# A helical minibinder against a Nitrosopumilales integrase

A phenylalanine ends the target chain, an integrase from Nitrosopumilales, on a short tail beside a helical patch of leucines and isoleucines bordered by lysines and arginines. This was the site for a 76-residue minibinder. Every structure and binding outcome described here was computed, and none was measured.

Target sequence: MKTIDIHNSKKRIEYAKLTIQKRFSEDNSKTACRFLDRLRLDNKSHGRVANYAECIRRILEIKDDKKIQEWSKEDIEQIHKTIADSDYANSVKKDTLLALKRLSLCGSLEIIKF

Starting binder: DDEERADRAAERILELIREMKRVGAGERNPFYGRLVESVEKFDFFVDRGEYERAFRAADLFMRYARRMIAEARARQ

A model of the two together, with the target as the first chain:
Amino acid sequence: MKTIDIHNSKKRIEYAKLTIQKRFSEDNSKTACRFLDRLRLDNKSHGRVANYAECIRRILEIKDDKKIQEWSKEDIEQIHKTIADSDYANSVKKDTLLALKRLSLCGSLEIIKF
Amino acid sequence: DDEERADRAAERILELIREMKRVGAGERNPFYGRLVESVEKFDFFVDRGEYERAFRAADLFMRYARRMIAEARARQ
């Protein structure tokens, strides 16, 4: 069962990355995919990375009209409120809010690549 | 409260990154690689709940960021 679960999680990651690239802005898709790649380098399980990819999709469904690295504190708080007020299960809310914190920090590094 | 302290550290890191953009303290500075490594370690240790290591990484980030900002301001 573990081998089957790993294989399914790898497929979930690749499908999620393709979905992000197809649905969201080029800049935010690149930032999201780079973040997911870094998680794999940190030895996160395929299942954990797949869960982060789903969380990122939920976040970008809320806000994709502005580059992640340019999100203000107010922008992040609005995304937070939308997730908190949603009908998602509490565990999904918790995971998505953690992903928001990590994505925002990781994305901010893009603004000093010059 | 380690979690709250880590949240405050993350907010400060974001503020410093925005200041670095504003003053032109970026990738060409020789400390940039160490700066990036320190924030990546901070994020890694927070995710693992290893808060003492996270706070040391945040402190290193702030030292590098402040030095890079000061150097950029001196050139203006």
């Amino acid at each position: 069962m573990k081998t089957i679960d790993i294989h399914n999680s790898k497929k979930r990651i690749e499908y999620a990355k393709l979905t992000i690239q197809k649905r969201f802005s080029e800049d935010n898709s690149k930032t999201a995919c780079r973040f997911l790649d870094r998680l794999r380098l940190d030895n996160k399980s395929h299942g954990r990375v797949a869960n982060y990819a789903e969380c990122i999709r939920r976040i970008l469904e809320i806000k994709d009209d502005k580059k992640i690295q340019e999100w203000s504190k107010e922008d992040i708080e609005q995304i937070h409120k939308t997730i908190a007020d949603s009908d998602y299960a509490n565990s999904v809310k918790k995971d998505t809010l953690l992903a928001l914190k990590r994505l925002s920090l990781c994305g901010s590094l893009e603004i000093i690549k010059f | 409260d380690d979690e709250e302290r880590a949240d405050r550290a993350a907010e400060r890191i974001l503020e410093l990154i925005r200041e670095m953009k504003r003053v032109g303290a970026g990738e060409r500075n020789p400390f940039y690689g160490r700066l990036v490594e320190s924030v990546e370690k901070f994020d890694f240790f927070v995710d693992r709940g290893e808060y003492e290591r996270a706070f040391r990484a945040a402190d290193l980030f702030m030292r590098y960021a402040r030095r890079m900002i000061a150097e950029a301001r001196a050139r203006q």

In the starting model, the binder's first two helices covered target Leu105, Leu109, Ile111 and Ile112, while the loop between them paired with the backbone of target Ile112 and Phe114. Binder aspartates formed salt bridges along the basic border. Each step mutated the baseline, meaning the best design up to that point.

## Around target Leu105

Carrying A10F + K21Y + D43M, the binder was predicted to bind better than the starting design. Binder Ala10 had made no lasting contact, whereas Phe10 reached target Lys101 and Leu105. Met43 gave up the aspartate's salt bridges to target Arg38 and Arg102 and lay against Arg102 and Leu105 instead. Tyr21 rested on target Ile111, as the lysine had. Better burial of Leu105 plausibly outweighed the lost charge pairs, although no mutation could be credited individually. All three entered the baseline.

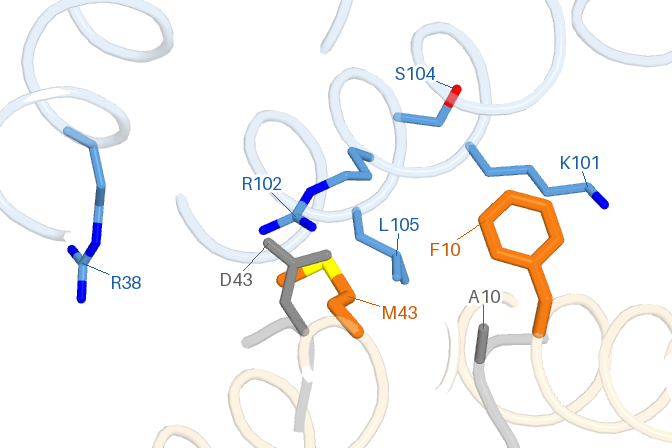
D43M and A10F near target Arg38, Lys101, Arg102 and Leu105, with old side chains in gray, new ones in orange and target residues in blue. Each close-up shows one of several predicted models, with close polar atoms joined by dashes; the discussion ignores those that don't recur across predictions.

## The binder loop and the target's tail

The Y21H + A25I + E40R mutant was expected to bind far less avidly than the baseline. No reliable pose emerged, so there were no new contacts to inspect. The mutations shrank the ring on target Ile111, enlarged a loop residue that grazed target Ile112 and Phe114, and reversed a charge that had paired with target Arg38. Any could have contributed, and none was kept.

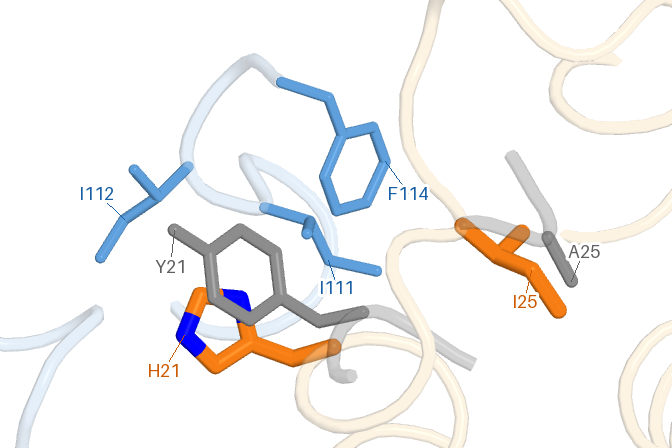
Y21H and A25I beside target Ile111, Ile112 and Phe114.

Taken on its own, L35V appeared to disfavor binding in the model. Leu35, on binder helix 2, had only brushed target Ile112, and the shorter valine made no consistent contact. Binder Tyr32 picked up target Lys113, but binder Arg28 lost its backbone hydrogen bond to target Phe114. The leucine may have supported the loop from behind, and it stayed.

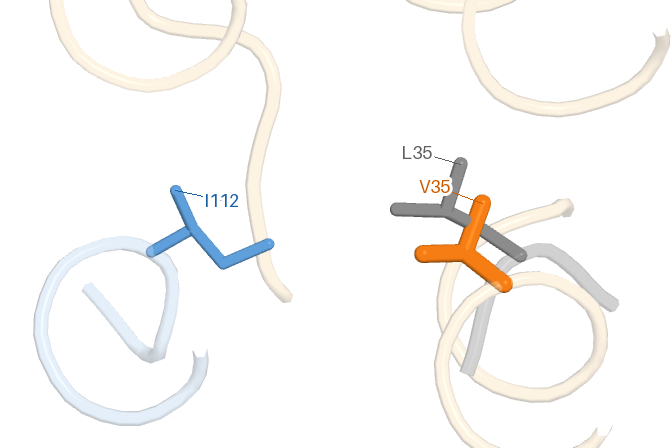
L35V next to target Ile112.

After E3K + R28Y + E40V, the binder was predicted to bind much more loosely, and it could not be placed with confidence. Binder Glu3 had lain near target Lys94, Arg28 had hydrogen-bonded and packed with target Phe114, and Glu40 had paired with target Arg38. Removing acids opposite a basic surface could have hurt, as could altering the loop, but the effects were inseparable. The set was dropped.

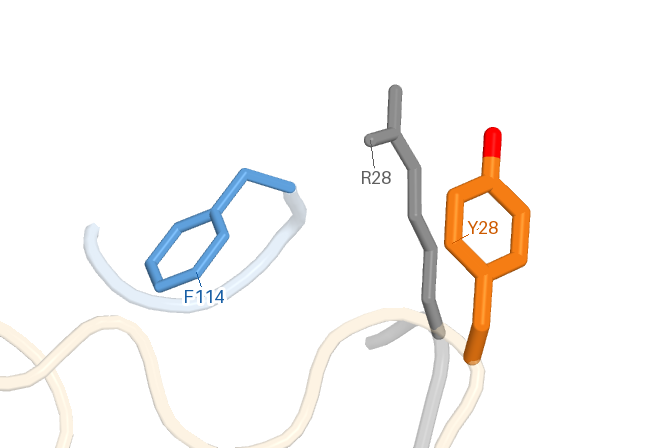
R28Y beside target Phe114, with the variant laid onto the earlier design's pose.

Carrying I17L, the binder was computed to bind far worse than the baseline. Ile17, on binder helix 1, had nestled among target Ser108, Leu109, Ile111 and Ile112. Leucine held Ser108 and Leu109 but let go of the isoleucines, and binder Glu27 and Arg28 lost their backbone bonds to target Phe114. Since these side chains are isomers, shape was the likely issue: isoleucine's branch near the backbone seemed to help seat the target's tail. Ile17 was retained.

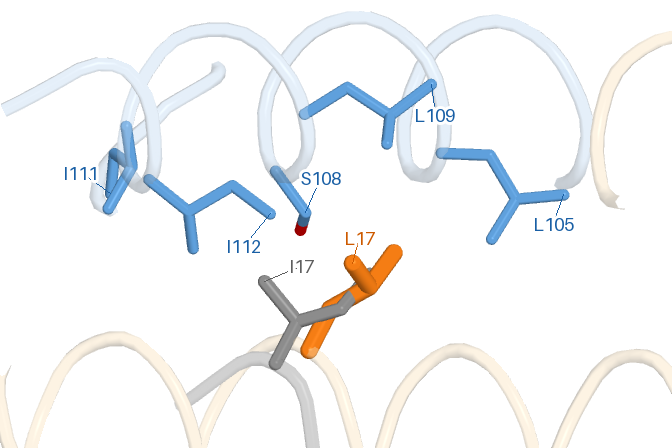
I17L among target Leu105, Ser108, Leu109, Ile111 and Ile112.

The L14A + G24S + G26E + E27L mutant was predicted to bind less avidly than the baseline. Binder Ala14 scarcely reached target Leu105, which the leucine had covered. In the loop, Ser24 grazed target Phe114 as the glycine had, Glu26 lost its predecessor's faint contacts, and Leu27 lacked the glutamate's backbone bonds to target Ile112 and Phe114. Glycines permit turns that other residues resist, so the loop may have changed shape, though the thinner packing at position 14 was also suspect. The baseline stood.

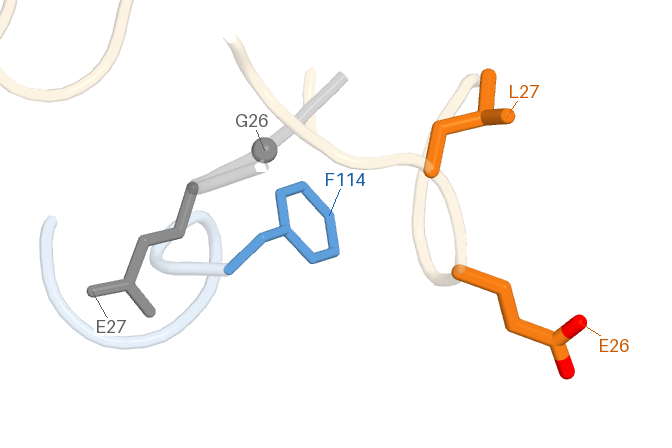
E27L and G26E near target Phe114, with the old binder laid onto the new pose.

By itself, Y21E appeared to work against predicted binding. The glutamate still lay on target Ile111, but binder Glu27 lost its backbone bond to target Phe114. A broad aromatic ring probably suited this nonpolar surface better than a carboxylate did, and Tyr21 remained.

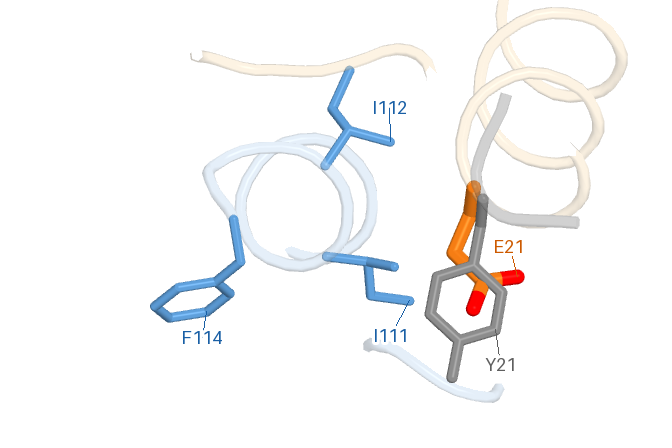
Y21E facing target Ile111, Ile112 and Phe114.

## Along binder helix 1

After F10E + Y21E + A25Y + E27L, the modelled binding was much looser. Binder Glu10 kept the phenylalanine's contacts with target Lys101 and Leu105 and added a salt bridge to target Arg102, but it put a charge beside the leucine. Glu21, already unfavorable alone, stayed on target Ile111, while Tyr25 lost the alanine's light touch on the tail. Backbone pairing from binder positions 27 and 28 disappeared, although binder Asn29 found the backbone of target Ile112. The new polar contacts evidently did not compensate, and the set was discarded.

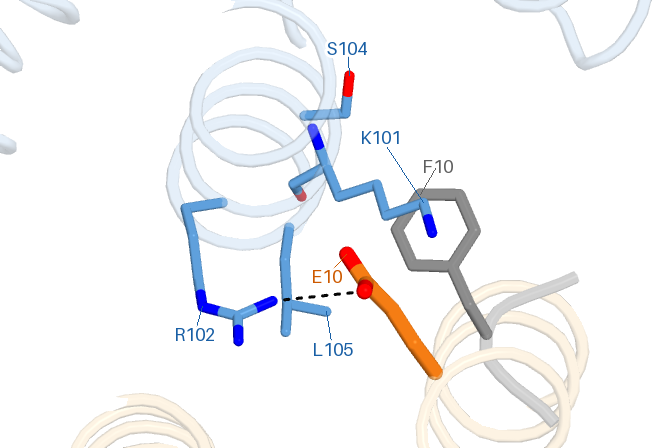
F10E near target Lys101, Arg102, Ser104 and Leu105.

Carrying L14H, the binder was expected to bind better than the baseline. The leucine had packed only on target Leu105. Histidine preserved that contact, extended to target Ser104 and hydrogen-bonded to it. A ring with polar nitrogens seemed well matched to this boundary between nonpolar and polar surface, and His14 joined the baseline.

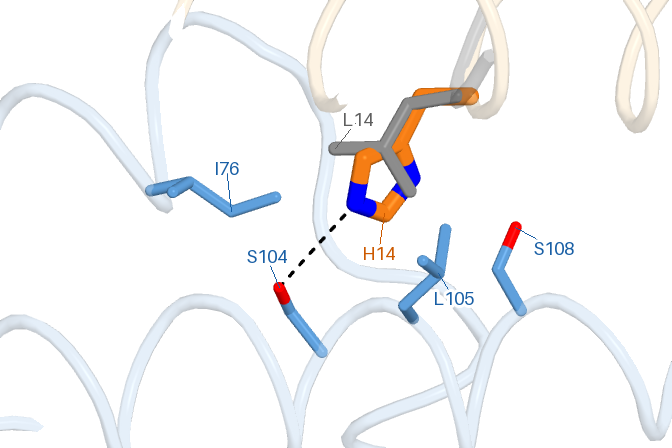
L14H among target Ile76, Ser104, Leu105 and Ser108.

The E3T + E11D + I17G mutant was predicted to bind far less avidly than the baseline. Binder Thr3 lost the glutamate's salt bridge to target Lys94, and Gly17 reduced the isoleucine's extensive packing to a touch on target Ser108. The pose shifted: binder Asp11 paired with target Lys73, His14 turned toward target Trp71, Ser72 and Ile76, and Glu27 lost its backbone bonds to the tail. Given the I17L result, emptying position 17 was the likeliest cause. Nothing was carried forward.

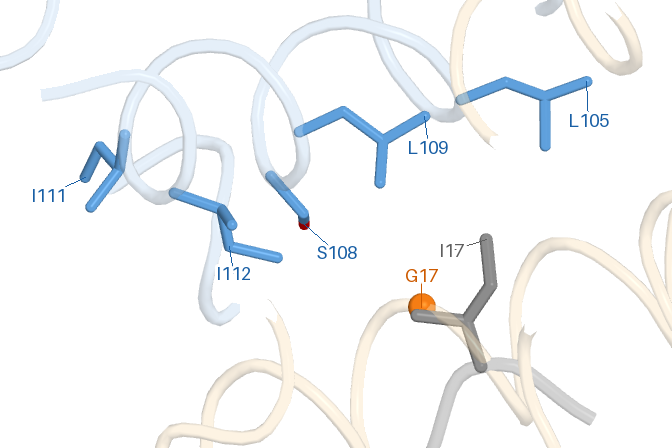
I17G opposite target Leu105, Ser108, Leu109, Ile111 and Ile112.

In isolation, E11D appeared to disfavor binding in the prediction. Binder Glu11 had sat close to the like charge of target Glu77, and the shorter aspartate had no stable target contact. The contacts did not explain the loss, though aspartate is generally a poorer helix former. Glu11 stayed in the baseline.

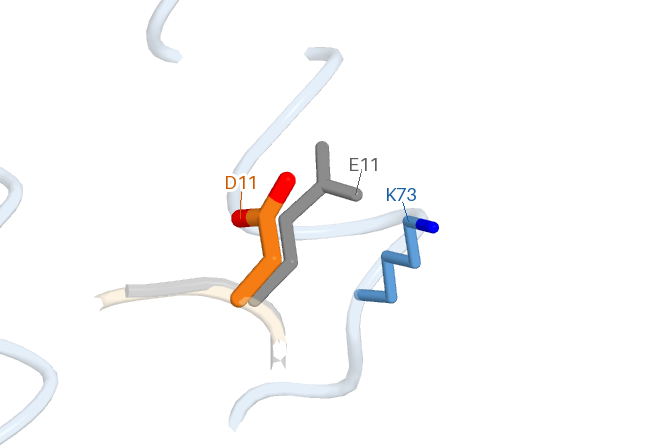
E11D near target Lys73.

## Binder helix 2 and the charged border

After E11D + V36I + E40R + F44R, the binder was predicted to bind tighter. Binder Asp11 again made no lasting contact, while Ile36 just reached target Leu109, which the valine had missed in the baseline. Arg44 lay lightly against target Lys44 and Arg102, like the phenylalanine before it, and also approached target Asp42. Arg40 replaced a glutamate that now only grazed target Arg38, bringing like charges together. Elsewhere, binder Asp7 settled onto target Lys101 and Phe10 onto target Arg102.

These small changes offered no clear explanation. Because E11D had been unfavorable alone, the gain presumably involved the helix 2 mutations, and E40R was evidently tolerable in this company. All four were adopted.

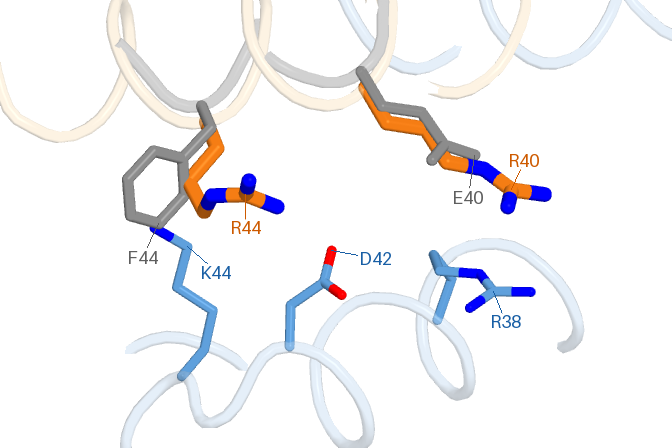
F44R and E40R opposite target Arg38, Asp42 and Lys44.

Carrying I13A + G24R + D47G, the binder was computed to bind better than the baseline. Binder Ala13 still met target Leu105, and Arg24 packed on target Phe114, which the glycine had only brushed. Gly47 surrendered the aspartate's salt bridges to target Lys44, Arg48 and Arg102 and its hydrogen bond to target Tyr52, leaving faint contact with target Leu98 and Arg102. Meanwhile, binder Ile36 closed onto target Leu109 and Phe42 onto target Leu105. The smaller side chains may have let the helices settle while the arginine covered the terminal ring. The three became part of the baseline together.

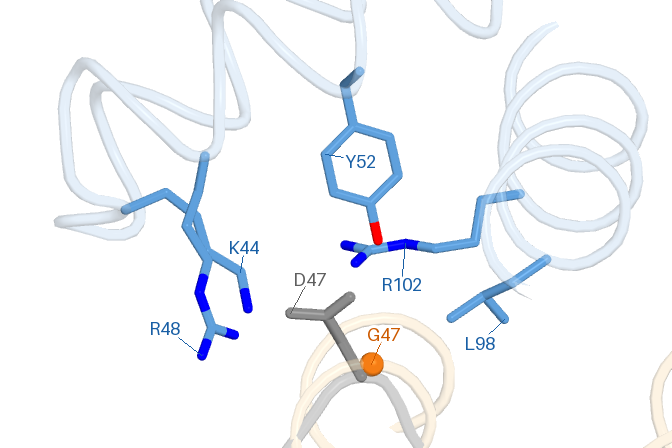
D47G facing target Lys44, Arg48, Tyr52, Leu98 and Arg102.

## The rim of the interface

The A25E mutant was expected to bind about as avidly as the baseline. Like the alanine, this binder loop glutamate only skimmed target Ile112 and Phe114, so it probably faced mostly solvent. A new hydrogen bond from the binder's Met43 backbone to target Arg102 brought no evident gain, and Ala25 was kept.

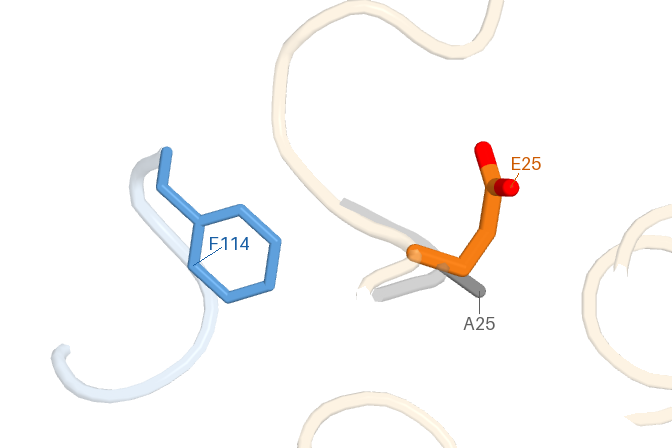
A25E beside target Phe114.

Taken together, Y21H + E27Y + M43Q appeared to disfavor modelled binding strongly. Binder Tyr27 preserved the glutamate's backbone bonds and packing along the tail. His21 stayed on target Ile111 and hydrogen-bonded to its backbone, but lost the tyrosine's contact with target Phe114. Gln43 still touched target Leu105 and bonded through its backbone to target Arg102, without the methionine's packing there. Binder Ile36 and Phe42 also came away from target Leu109 and Leu105. Weaker nonpolar packing seemed the best explanation, despite a new salt bridge from binder Asp11 to target Lys101. The baseline was unchanged.

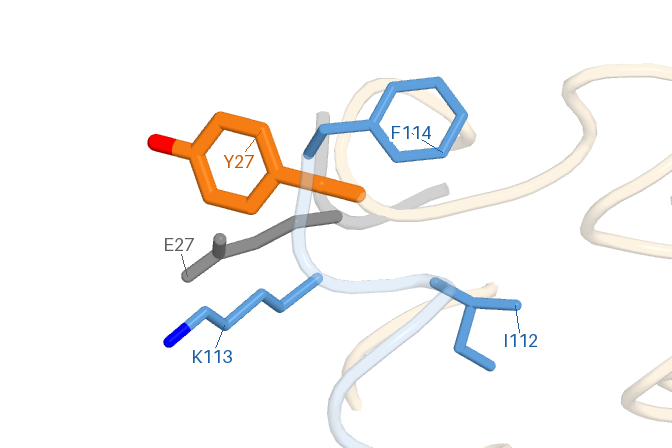
E27Y along target Ile112, Lys113 and Phe114.

After H14L + A25V + Y32W + R48N, the binder was predicted to bind much more loosely, with no dependable pose. The set undid the favorable histidine on target Ser104 and Leu105, put a branched residue in the loop, enlarged the ring on target Ile112 and removed a positive charge near target Lys44. Earlier designs had docked with Leu14, so that reversal alone seemed insufficient to explain the result. These mutations were not kept.

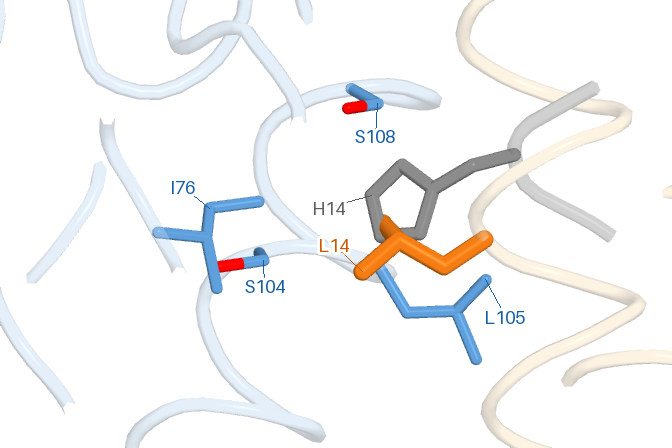
H14L among target Ile76, Ser104, Leu105 and Ser108.

## The whole interface

The best design overall was the baseline reached with I13A + G24R + D47G, which also carried A10F + K21Y + D43M, L14H and E11D + V36I + E40R + F44R. It had a confidently modelled interface and was predicted to bind far better than the starting design.

Final binder: DDEERADRAFDRAHELIREMYRVRAGERNPFYGRLIESVRKFMRFVGRGEYERAFRAADLFMRYARRMIAEARARQ

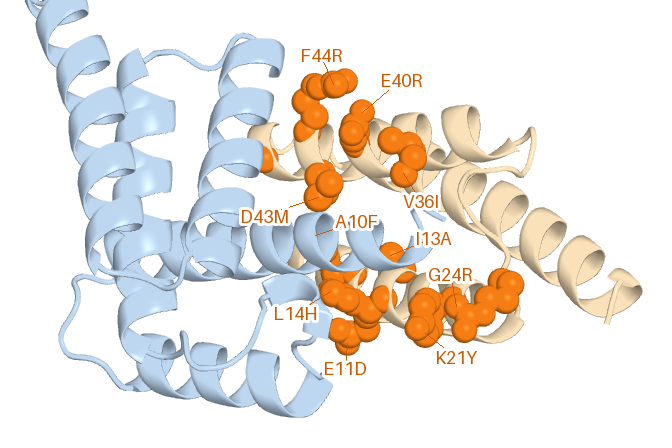
The final complex, with the target in pale blue, the binder in pale orange and side chains that differ from the start as orange spheres.

The predictions favored nonpolar cover over target Leu105 and Leu109, supplied by binder Phe10, Ile36, Val39, Phe42 and Met43, with room for a small residue at 13. The firmest preferences came from single mutations: isoleucine at binder position 17, histidine at 14 beside target Ser104, tyrosine over glutamate at 21 against target Ile111, and leucine over valine at 35.

At the target's tail, the models favored a loop that kept the backbone of binder residues 27 and 28 paired with the target, flanked by binder Met20 and Tyr32 on target Ile112 and Arg24 on target Phe114. Salt bridges seemed more negotiable: binder Glu3 and Asp7 paired with target Lys94 and Lys101 in the best design, but the acids at 40, 43 and 47 were all replaced in improved variants. The predictions argued against reshaping position 17, disturbing the loop's backbone pairing, or trading nonpolar packing for extra polar contacts.